# Side-chain changes in a minibinder against a TetR/AcrR family regulator

A protein surface that mixes nonpolar and polar groups poses a double problem: a binder must cover the hydrocarbon closely while replacing the hydrogen bonds that polar groups lose when water is displaced. Here that surface was formed by helices and loops of a TetR/AcrR family transcriptional regulator C-terminal ligand-binding domain-containing protein from Oscillatoriales. An 88-residue minibinder faced it with β-strands and loops.

Target sequence: MASRAGVGKTTIYRWYNSKEELVADAIESLRQDVVLPETGNLWKDIDALIESAAQITLNPLGRQTVASIVSTASNHPRFAEIYWTKYLQPRRQAFSIVLERAKKRGEIQADIDPNLVFDTISGIMLYTLIFPPANESWETYIRRVLTFLLRS

Starting binder: MRFTAIELLASYEAEDGGRRVLRLLIAARDEDGRVYLFVVQVDYDTGDVIGFTDIADGDFDEEANPEEVERVHREALRLLDEERRRRQ

In silico complex, binder last:
Amino acid sequence: MASRAGVGKTTIYRWYNSKEELVADAIESLRQDVVLPETGNLWKDIDALIESAAQITLNPLGRQTVASIVSTASNHPRFAEIYWTKYLQPRRQAFSIVLERAKKRGEIQADIDPNLVFDTISGIMLYTLIFPPANESWETYIRRVLTFLLRS
Amino acid sequence: MRFTAIELLASYEAEDGGRRVLRLLIAARDEDGRVYLFVVQVDYDTGDVIGFTDIADGDFDEEANPEEVERVHREALRLLDEERRRRQ
Repeated sequence: MASRAGVGKTTIYRWYNSKEELVADAIESLRQDVVLPETGNLWKDIDALIESAAQITLNPLGRQTVASIVSTASNHPRFAEIYWTKYLQPRRQAFSIVLERAKKRGEIQADIDPNLVFDTISGIMLYTLIFPPANESWETYIRRVLTFLLRS
Repeated sequence: MRFTAIELLASYEAEDGGRRVLRLLIAARDEDGRVYLFVVQVDYDTGDVIGFTDIADGDFDEEANPEEVERVHREALRLLDEERRRRQ
């Protein structure tokens, strides 16, 4: 460990982990444990997923942080790949499982593509960074969008 | 440049070269509204800052902004201490 008293101007940082490992770990640290609800009811399961997503996205400065992550990803393919693999893909998979179970129960139509629904709602979440819903909570708005997308 | 807001997004334990460390994921917003993402690495036992890096594209110029780096170090440690008290 370098002594603070012994370094006059430039602190030499030693990182044994690679930059890619640091980025992957940092993005993973933003991920809450992916909740895979299985209540037997689509909308109870959906509400659990919305609540989980809200805890990271809408905290103080959360919108600005998400915007920074998206901006970085749009300019840097390596960052985008890590964000996809470590953050989005696990959530996409959990969402797909919830919807596929709902199809088997007959709660939504069998031809609904869960990945497309997830991608659509993800785009709307980004939209709300700029144009937040005016007359309802973010959670209520997202639920209303999913109700529209999942109509049978 | 000057940061107008500094926030601790997460803290987590890790190991780096056999050393137990604590890593702090920091968002810092400058006067123009740009948000930078940093990892501040702290020795778990001593509490000393032993690492600092921009985890986005490396666009932040540390050599041109030594005072802001020091501000991020101080604020990161303050925010970590504040978070730990809330979690008790």

All structures and binding outcomes were predicted by computer, not measured. Each variant was made from the parent sequence, meaning the best design up to that point. Residues belong to the binder unless identified as the target's.

1. The Y12A/R19L variant was predicted to hold the target far more loosely than the parent sequence did. Y12, on the first strand, had lain against target D25, A26 and S29, whereas R19, on the second, had no lasting contact. The variant could not be placed reliably on the target. Loss of the aromatic ring covering that helix was the likelier cause, although the two changes were not separated.

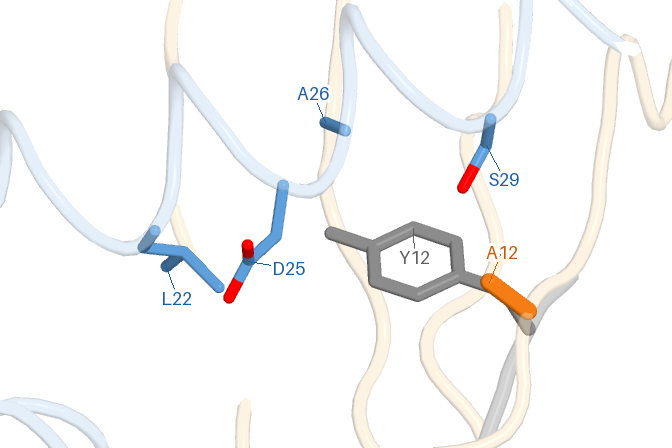
Y12A is shown near target L22, D25, A26 and S29, with the old side chain gray, the new one orange and target residues blue. Throughout, dashed lines are the polar contacts of just the one model drawn; the description keeps to bonds found in a majority of the models.

2. Carrying E7M, the binder formed a weaker predicted interaction than the parent sequence. E7, on the first strand, had rested against target loop residues P60 and L61, and methionine kept only the leucine contact. A nonpolar neighborhood might seem to invite methionine, but glutamate can pack through its methylene groups while leaving its charge in water, which may have suited this loop better.

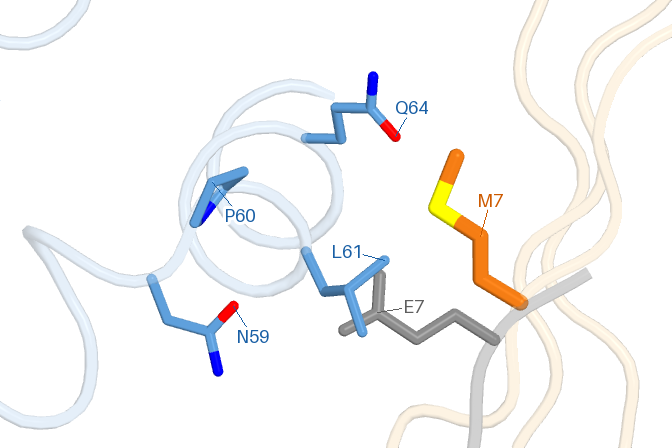
E7M is shown near target N59, P60, L61 and Q64.

3. In the modelled complex, R19H/R23K/L25A bound far less favorably than the parent sequence. All three positions lay on the second strand. R23 had made a salt bridge to target D25, hydrogen-bonded to target N17 and touched target L22, while L25 had covered target A26 and L30. No dependable binding geometry remained. Lysine preserves charge but lacks arginine's broad array of hydrogen-bond donors, and alanine removes most of leucine's surface, so either loss could have contributed.

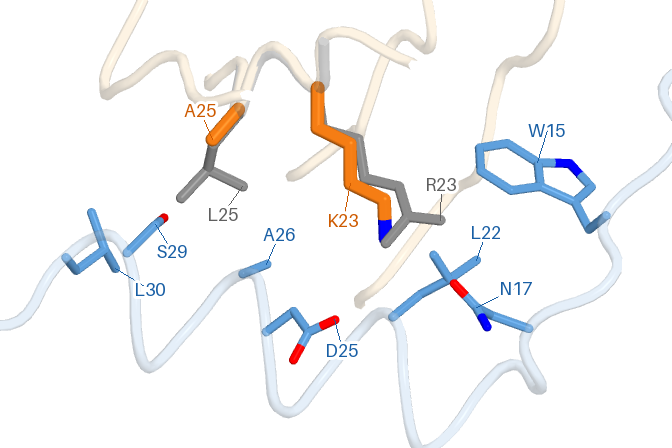
R23K and L25A are overlaid on the earlier pose near target N17, L22, D25, A26 and L30.

4. L9M/R29K improved predicted binding relative to the parent sequence. On the first strand, L9 had touched target L30 and T65, whereas M9 reached target I56, N59 and T65. On the second, R29 had only grazed target Q64, whereas K29 lay against target L61. Backbone hydrogen bonds also appeared from L8 to target N59 and from D57 to target T72. The flexible methionine may have let the strand settle more closely, but neither change was tested alone. Both were carried forward.

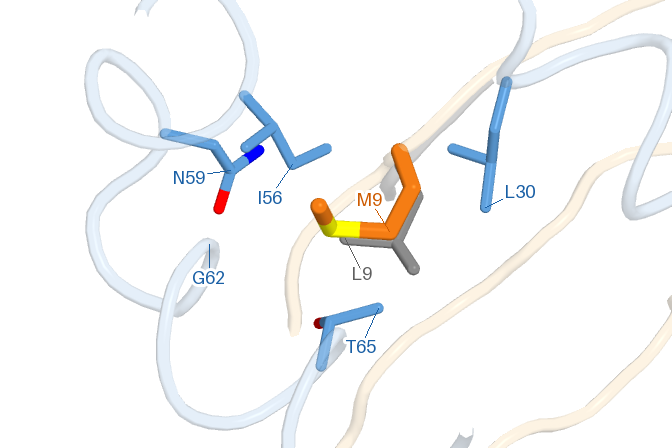
L9M is shown among target L30, I56, N59, G62 and T65.

5. For Y12D/D16T/A27V, the prediction was far worse than for the new parent sequence. Y12 had covered the target helix and hydrogen-bonded to the backbone of target A26, D16 had bonded to the backbone of target Y16 and N17, and A27 had touched target L61. The variant found no convincing orientation. A carboxylate beside target D25 could have been repulsive, although lost hydrogen bonds or crowding by valine were also possible.

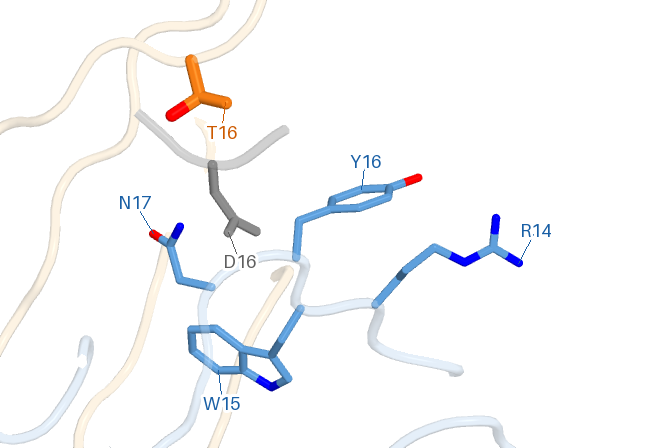
D16T is overlaid on the earlier pose near target R14, W15, Y16 and N17.

6. Judged against the parent sequence, the computed hold of M9D/E62Y was far looser, and its position on the target was uncertain. Loop residue E62 had made no steady contact, which pointed to M9 and its packing against target I56, N59 and T65. Aspartate would offer less reach there and bring a charge that is costly to remove from water.

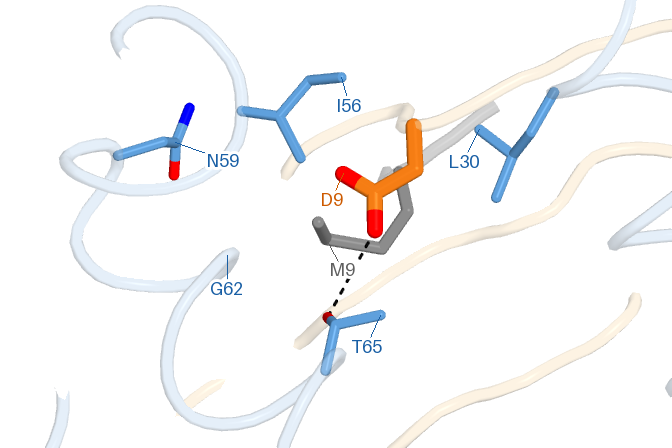
M9D is shown among target L30, I56, N59, G62 and T65.

7. With M9F/E15K/D57N, the binder was expected to interact far more weakly than the parent sequence, and no reliable complex emerged. E15 had only brushed target N17, and D57 had met target T72 through packing and a backbone hydrogen bond. Phenylalanine kept position 9 nonpolar, but its rigid ring may not have fitted between target I56 and T65. The two accompanying changes in charge left that explanation uncertain.

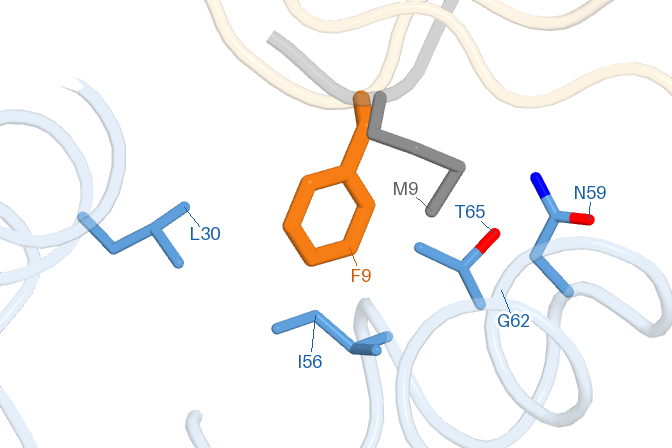
M9F is shown among target L30, I56, N59, G62 and T65.

8. In simulation, E7I/M9N bound far less favorably than the parent sequence and lacked a well-defined placement. E7 had lain along target N59, P60 and L61, close to where M9 met target I56 and T65. Shorter side chains at both positions, one branched and the other polar, plausibly undermined the packing of this part of the first strand.

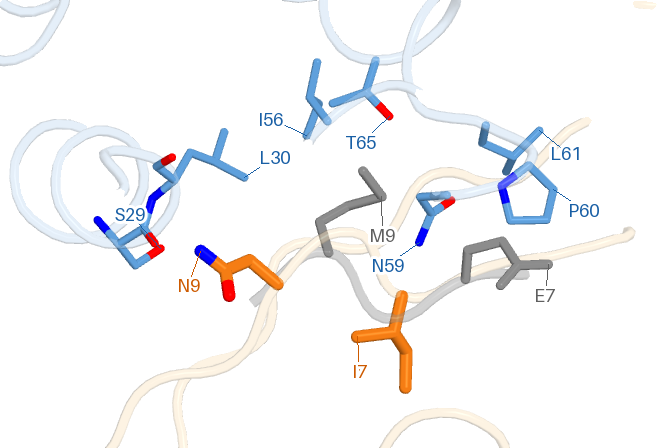
M9N and E7I are overlaid on the earlier pose near target L30, I56, N59, P60, L61 and T65.

9. Compared with the parent sequence, E7F/I50L/E70K worsened predicted binding. F7 left the target loop for target Q64, and the binder shifted. Faint contacts from I50 to target Y13 and R14, and from E70 to target T10, disappeared. M9 exchanged target N59 and T65 for target I69, and L8 lost its backbone hydrogen bond. New packing by A10 on target L30 and by R23 on target W15 apparently did not compensate.

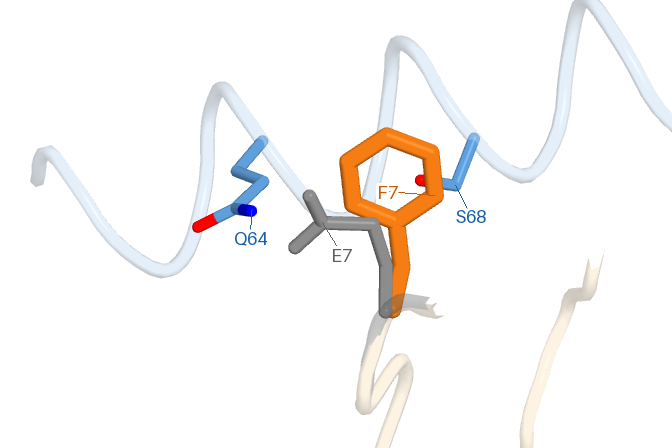
E7F is shown near target Q64 and S68, with the old binder overlaid on the new pose.

10. The computed verdict on F52Y/D57E was far worse than on the parent sequence. Both were loop positions, with F52 against target Y13 and D57 against target T72. Although the changes added only a hydroxyl and a methylene group, no trustworthy arrangement was found. Either addition might have disturbed a close fit, but the contacts did not reveal which.

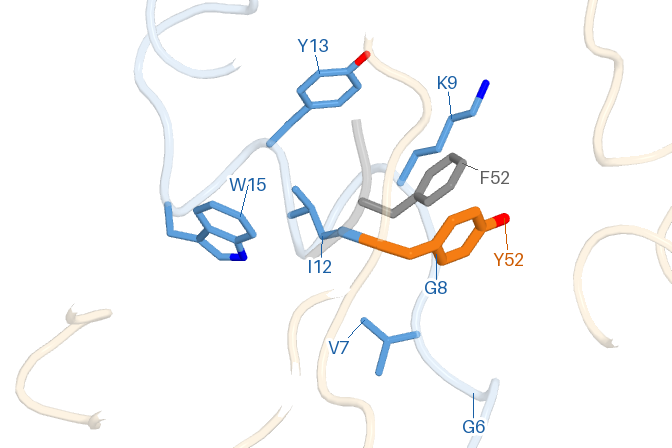
F52Y is shown near target K9, I12, Y13 and W15.

11. The predicted hold of L25I was far looser than that of the parent sequence. Isoleucine still touched target A26 and L30 from the second strand, while elsewhere F52 lost target Y13. Moving the branch closer to the backbone may have altered how the sheet sat on the target helix. The local contacts alone did not explain so large a penalty.

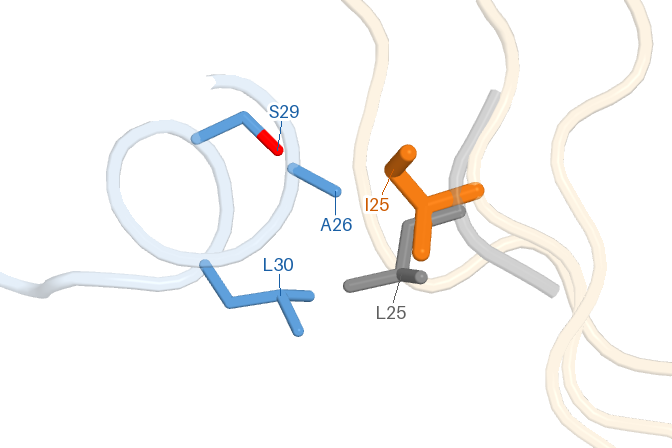
L25I is shown near target A26, S29 and L30.

12. Carrying E7W/L8S/L37H, the binder made a far weaker modelled interaction than the parent sequence and could not be docked with confidence. L37, on the third strand, had packed against target T65, S68 and I69, where a polar imidazole might fit poorly. L8 had bonded to target N59 through the backbone, which serine could in principle still do. Bulky tryptophan beside the target loop was another possible cause.

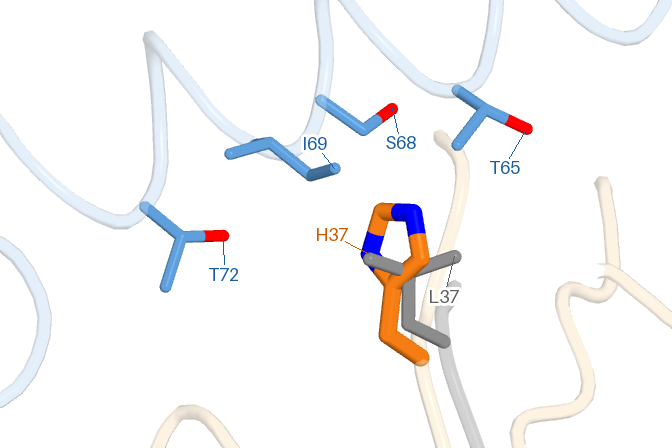
L37H is shown near target T65, S68, I69 and T72.

13. In the calculations, E15Y/V39A bound far less favorably than the parent sequence, with no clear binding mode. E15 had made only marginal contact with target N17, as had V39 with target W15 and A26, so the contacts explained little. Valine favors β-structure more than alanine does, and its removal may have weakened the third strand.

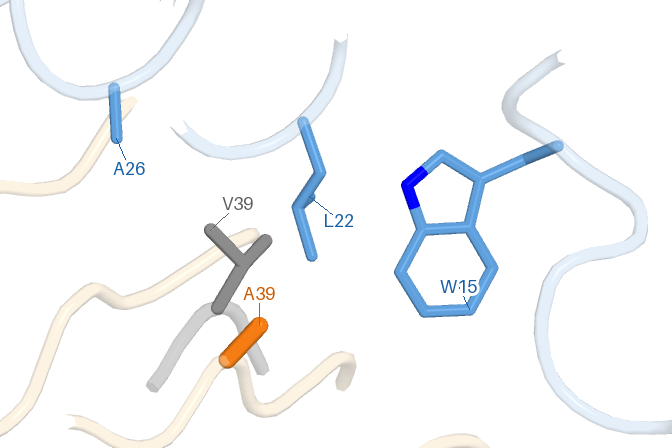
V39A is shown near target W15, L22 and A26.

14. A10S/I50Y/G58Q gave better predicted binding than the parent sequence. S10 retained alanine's packing on target S29 and added a hydrogen bond to it. Y50 brushed target W15 instead of target Y13 and R14, and Q58 lightly touched target S68, where glycine had made no steady contact. The binder shifted, bringing R23 onto target W15, V39 onto target L22 and T53 onto target Y16, while Y12 lost target A26 and D16 lost target Y16. Pairing two small hydroxyl side chains was a plausible benefit, though it was not isolated. All three changes were carried forward.

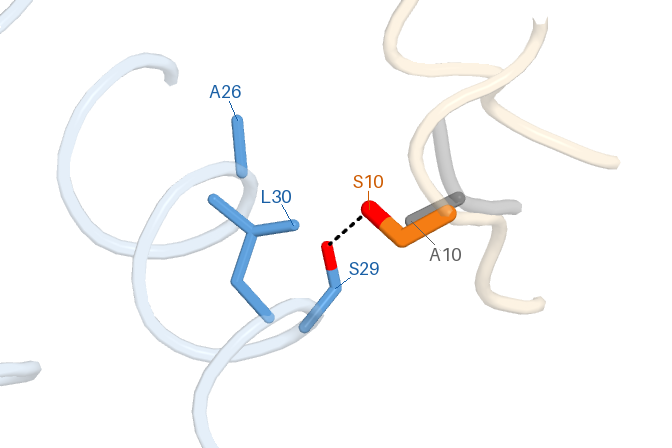
A10S is shown near target A26, S29 and L30.

15. For D54Q, the prediction was far worse than for the updated parent sequence. Loop residue D54 had formed a backbone hydrogen bond to target K19, which glutamine scarcely touched. R23 and V39 lost target W15 and I55 lost target L22, although Y12 regained target A26. Aspartate may have shaped the loop or attracted the lysine, since even a backbone contact can depend on the side chain.

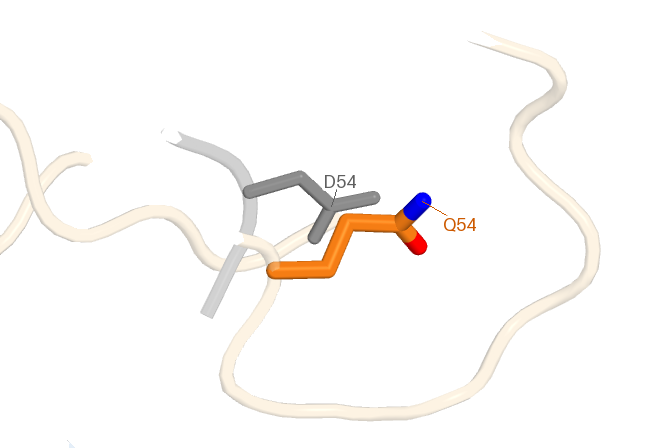
D54Q is shown with no target residue close enough to be drawn.

16. Against the parent sequence, E7D/S11A/Q41Y had a far looser predicted hold and no settled orientation. E7 had packed against target P60 and L61, S11 had skimmed target S29, and Q41, on the third strand, had rested on target W15. Aspartate may have been too short despite its conserved charge, or tyrosine too large beside the tryptophan.

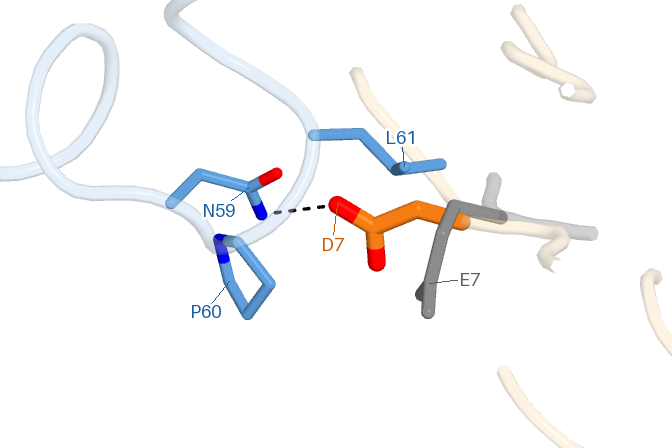
E7D is shown near target N59, P60 and L61.

17. With A56M, the binder formed a far stronger predicted interaction than the parent sequence. Alanine in this loop had reached only target T72, whereas methionine spanned target S68, I69, T72 and F79. T53 also gained packing against target K19 and L22. The gain belonged to this single change, probably because a long, adaptable side chain covered nonpolar surface beyond alanine's reach. It was carried forward.

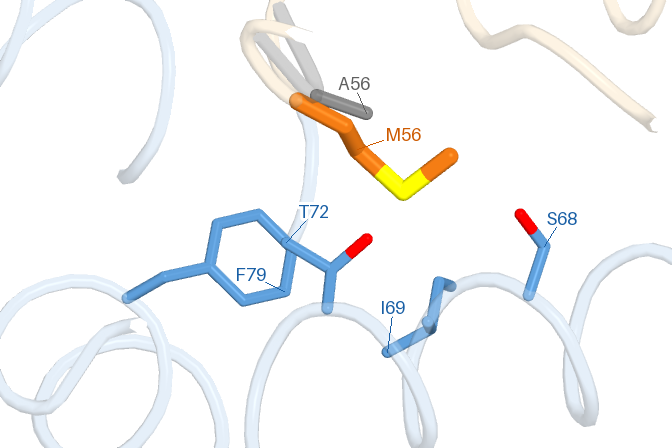
A56M is shown among target S68, I69, T72 and F79.

18. Relative to that parent sequence, E7D/S11L/D54L made computed binding far worse and left the complex poorly defined. S11 had no persistent contact, but E7 had lain against target P60 and L61, and D54 had supplied the backbone hydrogen bond to target K19. The result agreed with the sensitivity of position 54 seen in D54Q, although the other changes could also have contributed.

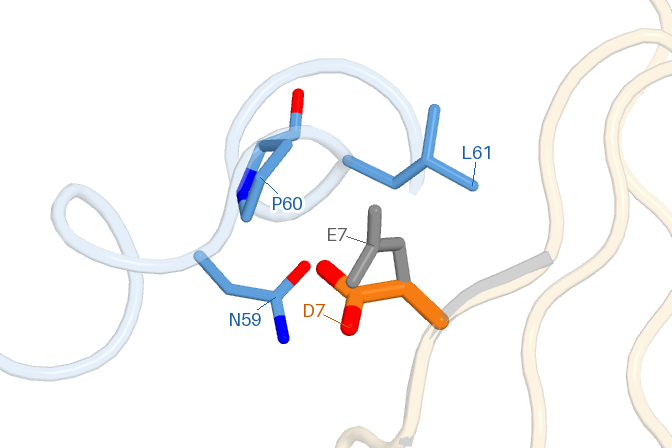
E7D is overlaid on the earlier pose near target N59, P60 and L61.

The best design overall was variant 17, which carried L9M/A10S/R29K/I50Y/A56M/G58Q and was predicted to bind far better than the starting binder, through a confidently modelled interface.

Final binder: MRFTAIELMSSYEAEDGGRRVLRLLIAAKDEDGRVYLFVVQVDYDTGDVYGFTDIMDQDFDEEANPEEVERVHREALRLLDEERRRRQ

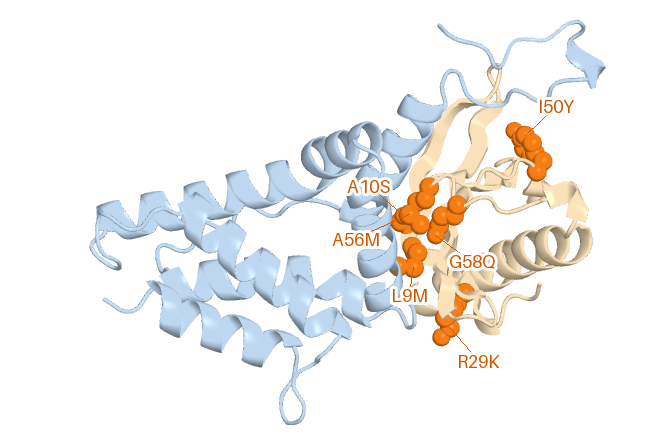
The final complex is shown with the target pale blue, the binder pale orange and the side chains that differ from the start as orange spheres.

The predictions favored flexible nonpolar side chains at two sites: M56 against target I69, T72 and F79, and, with less direct evidence, M9 among target L30, I56, N59 and T65. They also favored leucine over isoleucine at position 25, glutamate over methionine at position 7, and aspartate over glutamine at position 54. Combined changes suggested keeping an aromatic ring at position 12, a small hydroxyl at position 10 opposite target S29, arginine at position 23, and aliphatic side chains at positions 37 and 39. The predictions generally disfavored trimming the larger packing residues to alanine, placing short polar or rigid aromatic groups at position 9, and disturbing the backbone hydrogen bonds to target N59 and K19. At this site, the length and branching of a side chain appeared to matter as much as its chemical class.